Client: The target is a glyoxalase from Azospirillum, and the site mixes greasy side chains with charged ones. How does a nanobody cover the first kind without stripping water from the second and leaving them unpaired?

The target sequence is: MSDQTVIHPPSGTGILIAVGGAEDGLIDQHFGQAEEFLVYALEPGGGRLIERRFIAVHSRGGEDRRATIVRMLGDCRALLVAKVGEAPRKLLADAGIEATDRFAGRSVEAALAELAMTA

The starting nanobody is: EVQLVESGGGVVQPGGSLRLSCAASGFTFSRSLMYWYRQAAGIERELIASINIRGSPNYVDSVKGRFTISRDNSENTMYLQMNSLRAEDTGLYYCAALEITDTPGGYFSLRDFWGQGTLVTVSS

Co-folded model of the target and the binder:
């Protein structure tokens, strides 16, 4: 993980969706509690897991946790979590990342299939 | 301007029925996931039903078999048919929407909307 660079999606992957820590395949982590994000490429019928990104790996000395998350998810268009407060939602939105908790308790697979359905 | 306007709430006896409507405007209803939430006094809002753009519903266990969610894209309206109502169904019922825009050119956005709620009271 040299240089803490943002990992670009593979060619042809399109829209990237981040999901806050879904250990059991469920969207059950609050924004404030997530320690990792699973990044999916949105495809017809659902999503394909591209990678996992850990906050601890991307953290820099003196950087606020929310600033780290915004930077490490800079290539993502949305973030799915079980709960997200107004302040972090606005911060992410200002950076082009649309955070939502509309899929709380759903499987990641089901949530991504519904997002892909609108294409 | 986006609007979600719930209607059809009222007072009903246990075992009775009500039909709620949610009239939508100002966004692309046919490209939106639609939701019903309810909020009892002193409790956080809870999701009770959702319906995707193809009309496939999903329900929480407490309402499954009693409530039916549906949508009419030509009228930009979502419905909730509530049968066999119980005292614990009393609450403020909210319509909600998640509009998803995803074009072949790579444009993508999510917009999240709430209605103001309609009150349902189930009392003996």
């Amino acid at each position: 993980m040299s240089d803490q660079t943002v990992i670009h999606p593979p060619s042809g992957t399109g829209i990237l969706i981040a999901v806050g820590g879904a250990e059991d395949g469920l969207i059950d982590q609050h924004f404030g509690q997530a320690e990792e994000f699973l990044v999916y490429a949105l495809e017809p019928g659902g999503g394909r897991l591209i990678e996992r990104r850990f906050i601890a790996v991307h953290s820099r000395g003196g950087e606020d946790r929310r600033a780290t998350i915004v930077r490490m998810l800079g290539d993502c268009r949305a973030l799915l979590v079980a709960k997200v407060g107004e302040a972090p939602r606005k911060l992410l939105a200002d950076a082009g990342i649309e955070a939502t908790d509309r899929f709380a308790g759903r499987s990641v697979e089901a949530a991504l299939a519904e997002l892909a359905m609108t294409a | 301007e986006v609007q979600l306007v719930e209607s059809g709430g009222g007072v009903v006896q246990p075992g009775g029925s009500l039909r709620l409507s949610c009239a939508a405007s100002g966004f692309t209803f046919s490209r939106s996931l639609m939701y019903w939430y309810r909020q009892a006094a002193g409790i956080e809002r809870e999701l009770i039903a959702s319906i995707n753009i193809r009309g496939s519903p999903n329900y929480v266990d407490s309402v499954k078999g009693r409530f039916t969610i549906s949508r009419d894209n030509s009228e930009n309206t979502m419905y909730l048919q509530m049968n066999s109502l119980r005292a614990e169904d009393t609450g403020l019922y909210y319509c909600a929407a998640l509009e998803i825009t995803d074009t072949p050119g790579g444009y993508f956005s999510l917009r999240d909307f709430w209605g103001q709620g309609t009150l349902v009271t189930v009392s003996s």

Consultant: We can compare each variant with the incumbent, the best design so far. All structures and binding outcomes here are computed predictions, not measurements. Numbering runs sequentially along each chain, with no antibody scheme.

Client: What does F108L in CDR3 do?

Consultant: It makes a poorer predicted binder, so the start remains the incumbent. The phenylalanine lies against target Ile15, Ile17 and Arg77, whereas leucine reaches only Ile15. The smaller side chain probably covers too little of this patch.

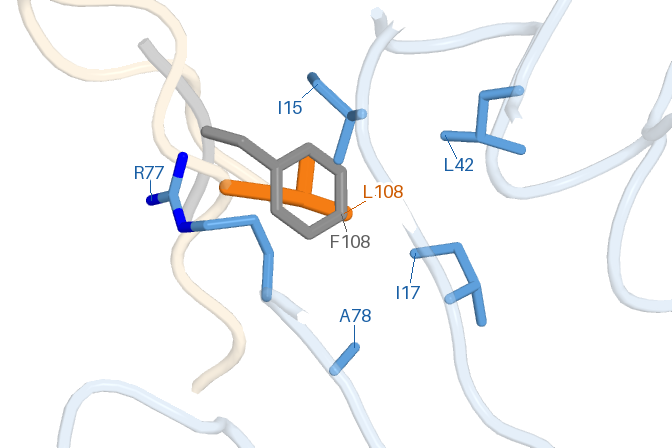
F108L near target Ile15, Ile17 and Arg77, with the old side chain gray, the new one orange and target residues blue. Dashes in these pictures mark polar contacts in a single prediction; only those that persist from model to model count as bonds in the text.

Client: And S109M, next door?

Consultant: The prediction is essentially unchanged, and serine stays. Both side chains only graze target Glu98, so methionine's extra nonpolar bulk appears to find nothing to cover.

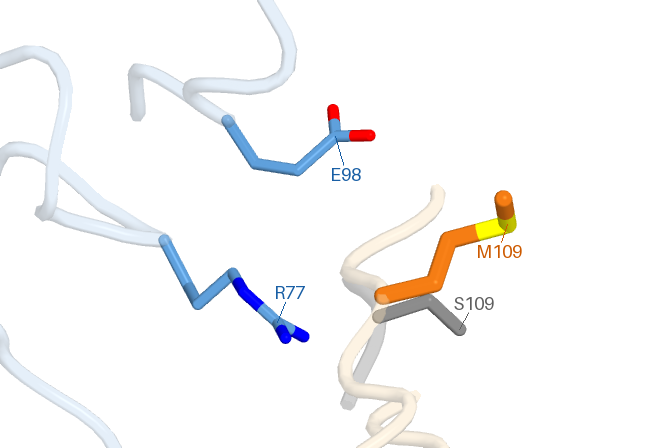
S109M beside target Arg77 and Glu98.

Client: How about R31H/G105P/F108L/D112E, spanning CDR1 and CDR3?

Consultant: The calculation favors it, and it becomes the incumbent. Binder Asp112 forms a salt bridge with target Arg102; glutamate, one carbon longer, bridges to Arg89 as well, though it nears the target's like-charged Asp101. Binder His31 gives up arginine's hydrogen bond to the backbone of target Thr118, and binder Phe113 loses its backbone hydrogen bond to target Arg102. Position 105 has no steady contact either way, though proline may stiffen the loop. Since F108L alone is disfavored, the other replacements presumably compensate, but none can be credited individually.

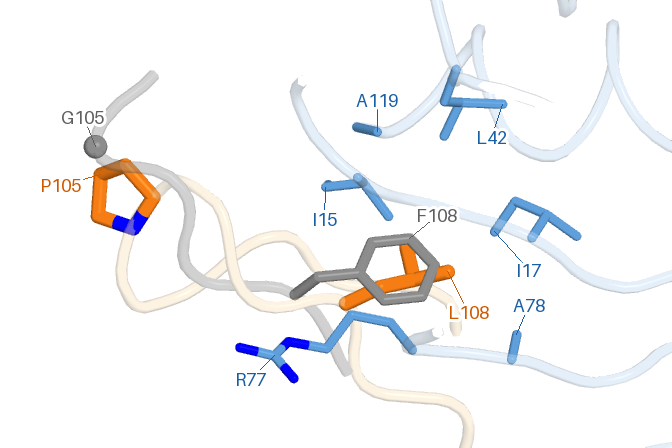
F108L and G105P with target Ile15, Ile17, Arg77 and Ala119.

Client: What happens with L98A, at the base of CDR3?

Consultant: It is strongly disfavored, and leucine is kept. Binder Leu98 rests against target Arg102 and Phe103, and with alanine the nanobody has no reliable predicted placement. Trimming the side chain to a methyl group likely leaves a gap in essential packing.

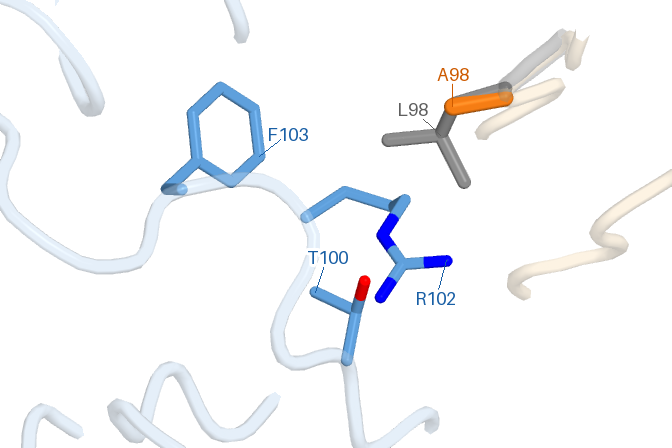
L98A laid onto the earlier design's pose, with target Thr100, Arg102 and Phe103.

Client: What about N58Y in CDR2?

Consultant: It comes out about level and is not adopted. Asparagine brushes target Arg106, while tyrosine settles against it. Aromatic rings often pair well with arginine, but this added contact brings no evident predicted gain.

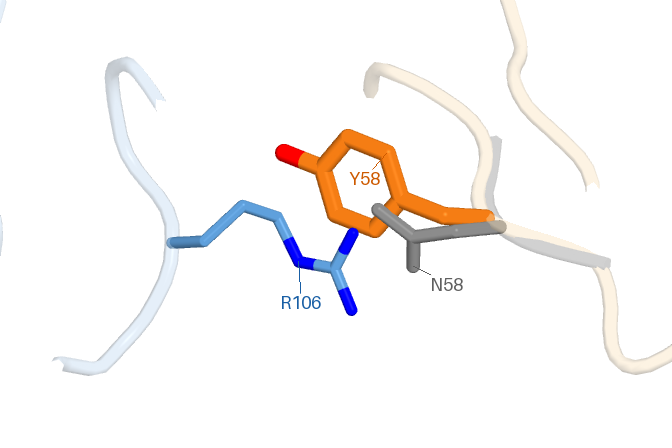
N58Y beside target Arg106.

Client: How does L33Y/Y35I/I100Q/D102Q fare?

Consultant: It is a far poorer predicted binder and is dropped, with no trustworthy pose to inspect. In the incumbent, Leu33 meets target Phe103 and Glu114, Tyr35 hydrogen-bonds to the backbone of target Arg102, Ile100 covers target Leu115 and Thr118, and Asp102 touches target Ala119. Isoleucine lacks tyrosine's hydroxyl, and Gln100 brings a polar amide to a largely nonpolar spot. Either could hurt, but the effects cannot be separated.

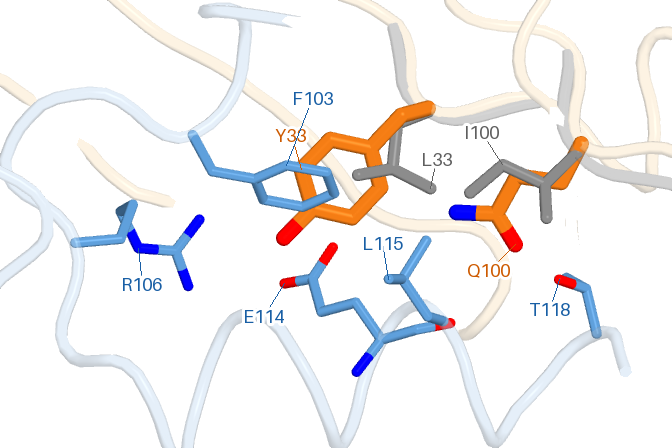
L33Y and I100Q laid onto the earlier pose, with target Phe103, Glu114, Leu115 and Thr118.

Client: Back in CDR2, what does N58E give?

Consultant: No appreciable change, so asparagine stays. Glutamate could in principle pair with target Arg106, yet it only skims that residue, as asparagine does. With tyrosine also neutral, this position seems tolerant.

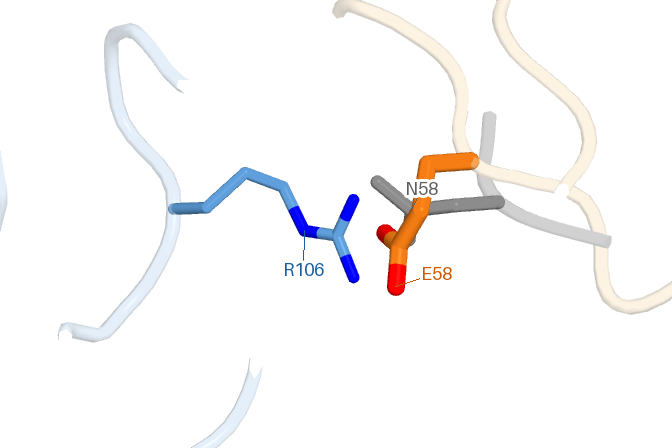
N58E beside target Arg106.

Client: And D102M in CDR3?

Consultant: This is a better predicted binder and the new incumbent. Aspartate contacts only target Ala119; methionine keeps that contact and extends to target Ile15. A flexible, uncharged chain plausibly suits these nonpolar neighbors better than a carboxylate, which is costly to remove from water.

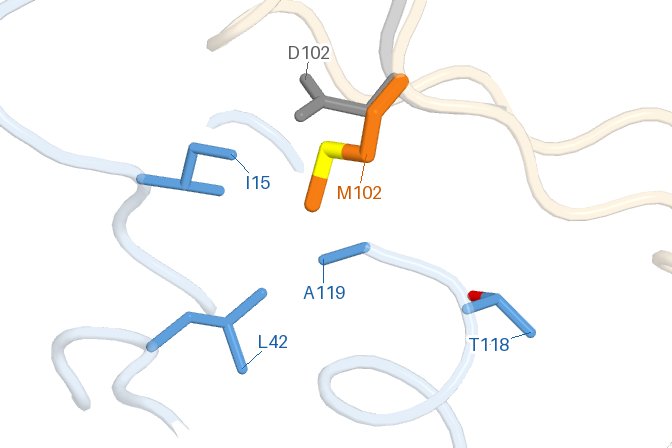
D102M among target Ile15, Leu42, Thr118 and Ala119.

Client: What comes of Y35I/I100V/L108F/S109D?

Consultant: The calculation heavily disfavors it and finds no dependable pose, so the incumbent stands. The binder loses the Tyr35 side chain that bonds to the backbone of target Arg102, and valine offers less than isoleucine to target Leu115 and Thr118. Phenylalanine adds bulk by target Ile15, and aspartate puts negative charge near target Glu98. Y35I recurs from another heavily disfavored variant, which makes it suspect without isolating it.

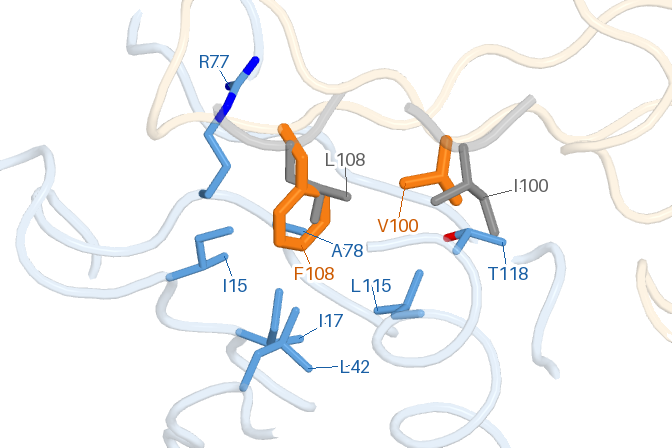
L108F and I100V laid onto the earlier pose, with target Ile15, Arg77, Leu115 and Thr118.

Client: And L33D/R54N/I100H/L108D?

Consultant: Predicted binding is much poorer, no convincing complex emerges, and nothing is retained. Three hydrophobic binder residues turn polar or charged where they face target Phe103, Leu115 and Ile15, and binder Arg54, which leans on target Met117, is shortened. Lost nonpolar packing is a reasonable explanation for the group as a whole.

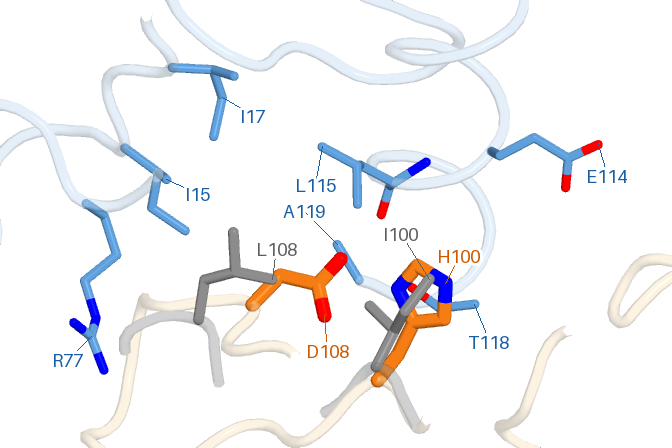
L108D and I100H laid onto the earlier pose, with target Ile15, Arg77, Leu115 and Thr118.

Client: What does L98D do by itself?

Consultant: It is sharply disfavored, and leucine stays. One might expect aspartate to pair with target Arg102, but the packing against Arg102 and Phe103 gives way to an uncertain pose. Together with the alanine result, this suggests that the position needs leucine's nonpolar bulk.

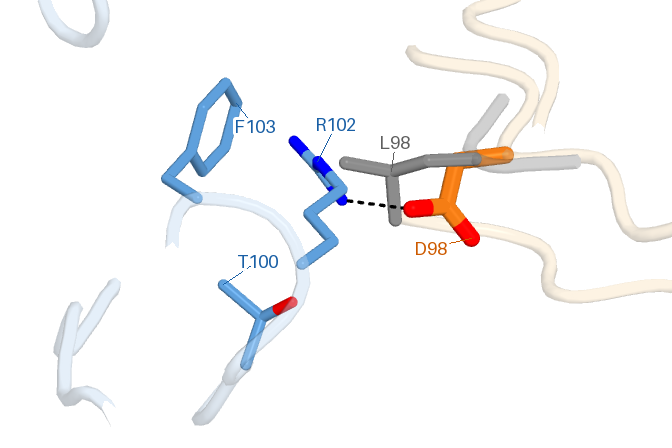
L98D with target Thr100, Arg102 and Phe103.

Client: How about I53P/I100L/L108F/E112D?

Consultant: That is a far poorer predicted binder, and it is set aside. Proline in CDR2 keeps target Met117 but loses Thr118, and aspartate keeps the salt bridge to target Arg102 but loses Arg89. Binder Met102 also leaves target Ile15. Leucine at 100 retains isoleucine's partners, while binder Phe108 gains target Ala78 and binder Trp114 gains target Arg102. These mixed changes do not fully explain so large a drop.

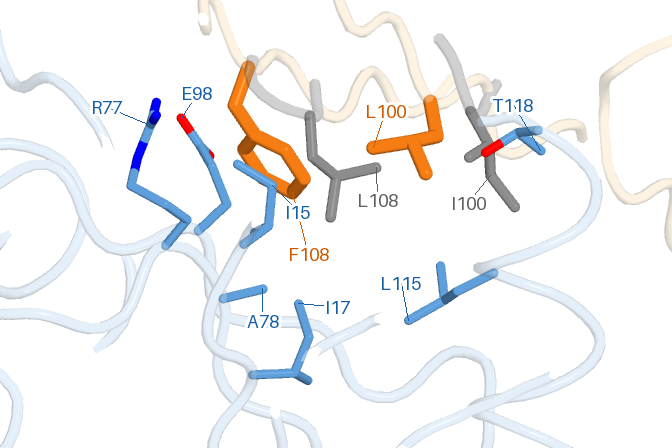
L108F and I100L with target Ile15, Arg77, Ala78, Leu115 and Thr118.

Client: What is predicted for I53M/L98Y/Y107K/L108D?

Consultant: It is disfavored by a wide margin and discarded, its placement unresolved. Tyrosine may crowd the space that binder Leu98 fills beside target Arg102 and Phe103, and aspartate is an unlikely partner for target Ile15. Methionine alters the shape facing target Met117 and Thr118, while binder Tyr107 has no stable contact to lose. No single cause can be assigned.

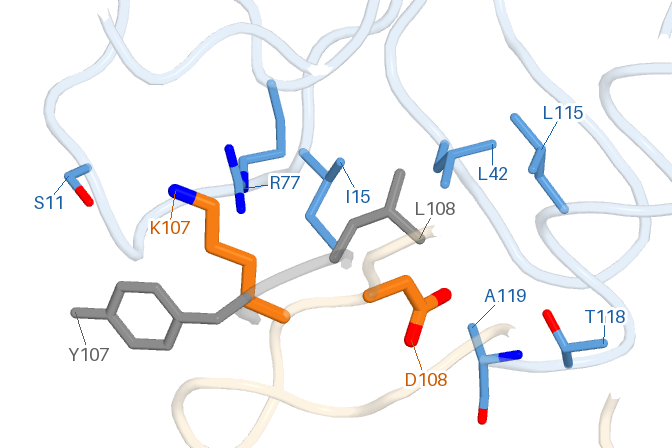
L108D and Y107K laid onto the earlier pose, with target Ser11, Ile15, Leu42 and Arg77.

Client: And R54G/M102G/Y107R/L108F?

Consultant: The calculation strongly disfavors it, cannot place it with confidence, and leaves the incumbent ahead. The glycines remove side chains that cover target Met117, Ile15 and Ala119, and may also loosen CDR2 and CDR3. The added charge at 107 and ring at 108 could contribute too.

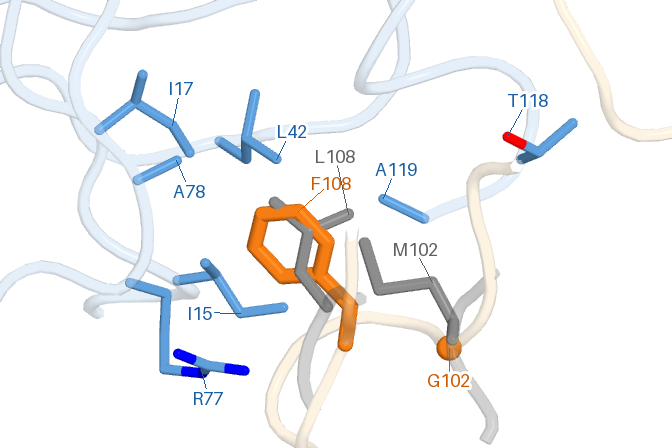
L108F and M102G with target Ile15, Leu42, Arg77 and Ala119.

Client: Where does L33P/R54G/E112D/F113Y land?

Consultant: It is a poorer predicted binder and is not kept. Proline holds target Glu114 but loses Phe103, and glycine lets go of target Met117. Aspartate preserves the salt bridges to target Arg89 and Arg102 but no longer packs against the latter, which the new tyrosine merely grazes. The hydrogen bond to target Glu114 passes from binder Asn52 to the backbone of binder Ile53, which loses target Thr118. Reduced packing may be the cost.

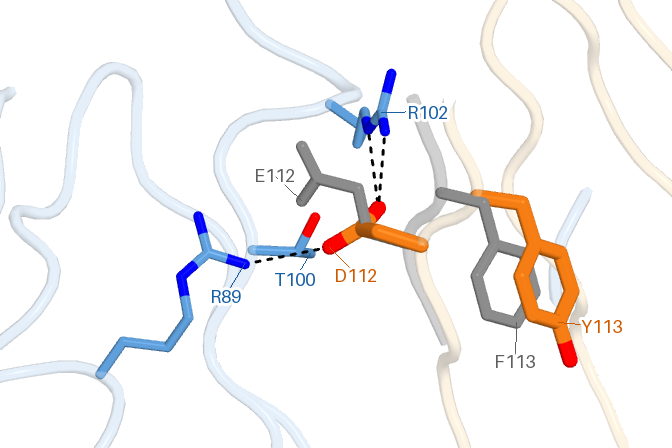
E112D and F113Y with target Arg89, Thr100 and Arg102.

Client: What about L110F in CDR3?

Consultant: It is favored by the calculation and takes over as incumbent. Leucine contacts target Glu98 and Thr100. Phenylalanine keeps both, reaches target Ala78, Leu80 and Leu115, and adds a backbone hydrogen bond to Glu98. The ring appears to fill a hydrophobic hollow between the target's strands and helix. Nearby, binder Met102 trades target Ile15 for Leu42 and Leu115, and binder Leu108 gains target Ala78, although binder Asn52 loses its hydrogen bond to target Glu114.

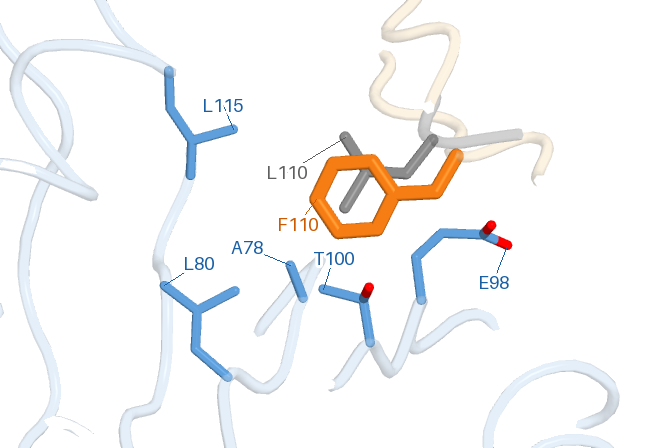
L110F among target Ala78, Leu80, Glu98, Thr100 and Leu115.

Client: How does S50D in CDR2 compare?

Consultant: It is disfavored, so serine remains. Serine lightly touches target Arg106, whereas aspartate makes no lasting contact despite its complementary charge. The pose shifts, separating binder Ile53 from target Thr118 and easing binder Glu112 away from target Asp101. A carboxylate may be hard to accommodate here without moving the nanobody.

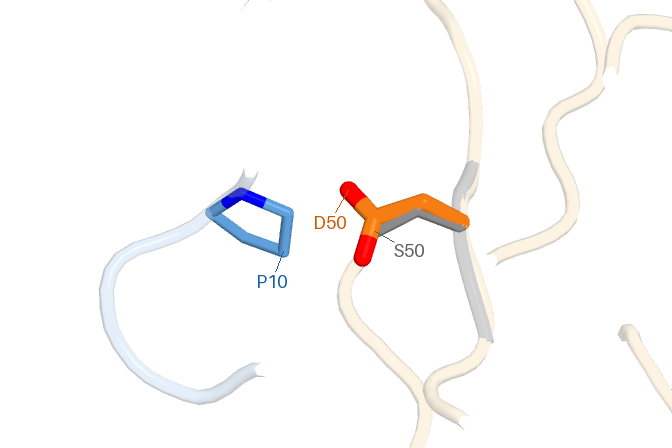
S50D with the old binder laid onto the new pose, showing target Pro10.

Client: And I53V, in the same loop?

Consultant: The two are about even as predicted binders, and isoleucine stays. Valine still sits against target Met117 and Thr118, so the missing carbon seems dispensable.

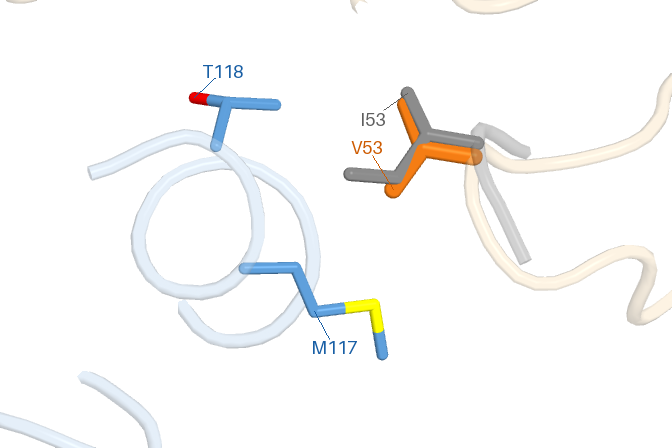
I53V beside target Met117 and Thr118.

Client: Which design comes out best overall?

Consultant: The one carrying R31H/D102M/G105P/F108L/L110F/D112E. It is a far better predicted binder than the start, and its interface is modelled with confidence.

Its sequence is: EVQLVESGGGVVQPGGSLRLSCAASGFTFSHSLMYWYRQAAGIERELIASINIRGSPNYVDSVKGRFTISRDNSENTMYLQMNSLRAEDTGLYYCAALEITMTPPGYLSFREFWGQGTLVTVSS

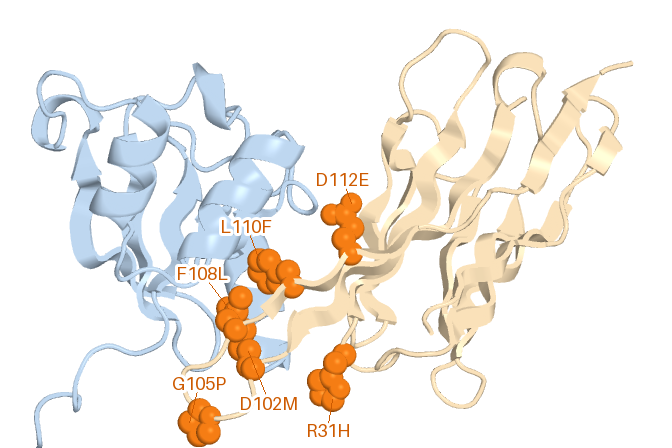
The whole final complex, with the target pale blue, the binder pale orange and side chains that differ from the start as orange spheres.

Client: So what does this target want from a binder?

Consultant: The predictions favor a hydrophobic CDR3 face. Single replacements support leucine at 98 against target Arg102 and Phe103, phenylalanine at 110 reaching target Ala78, Leu80 and Leu115, and methionine at 102 by target Leu42 and Ala119. Binder Leu33 and Ile100 extend that surface, though their evidence comes from combined replacements. At 108, the one isolated comparison prefers phenylalanine, even though the best design carries leucine.

The favored design also gives target Arg102 polar partners: hydrogen bonds from binder Tyr35 and Tyr37, and a salt bridge from binder Glu112. Either isoleucine or valine serves at 53, and positions 58 and 109 tolerate the replacements tried. The predictions argue against alanine or aspartate at 98, aspartate at 50, and combinations that swap packing side chains for polar residues or glycine. A nearby target arginine is not, by itself, a reason to add an acid.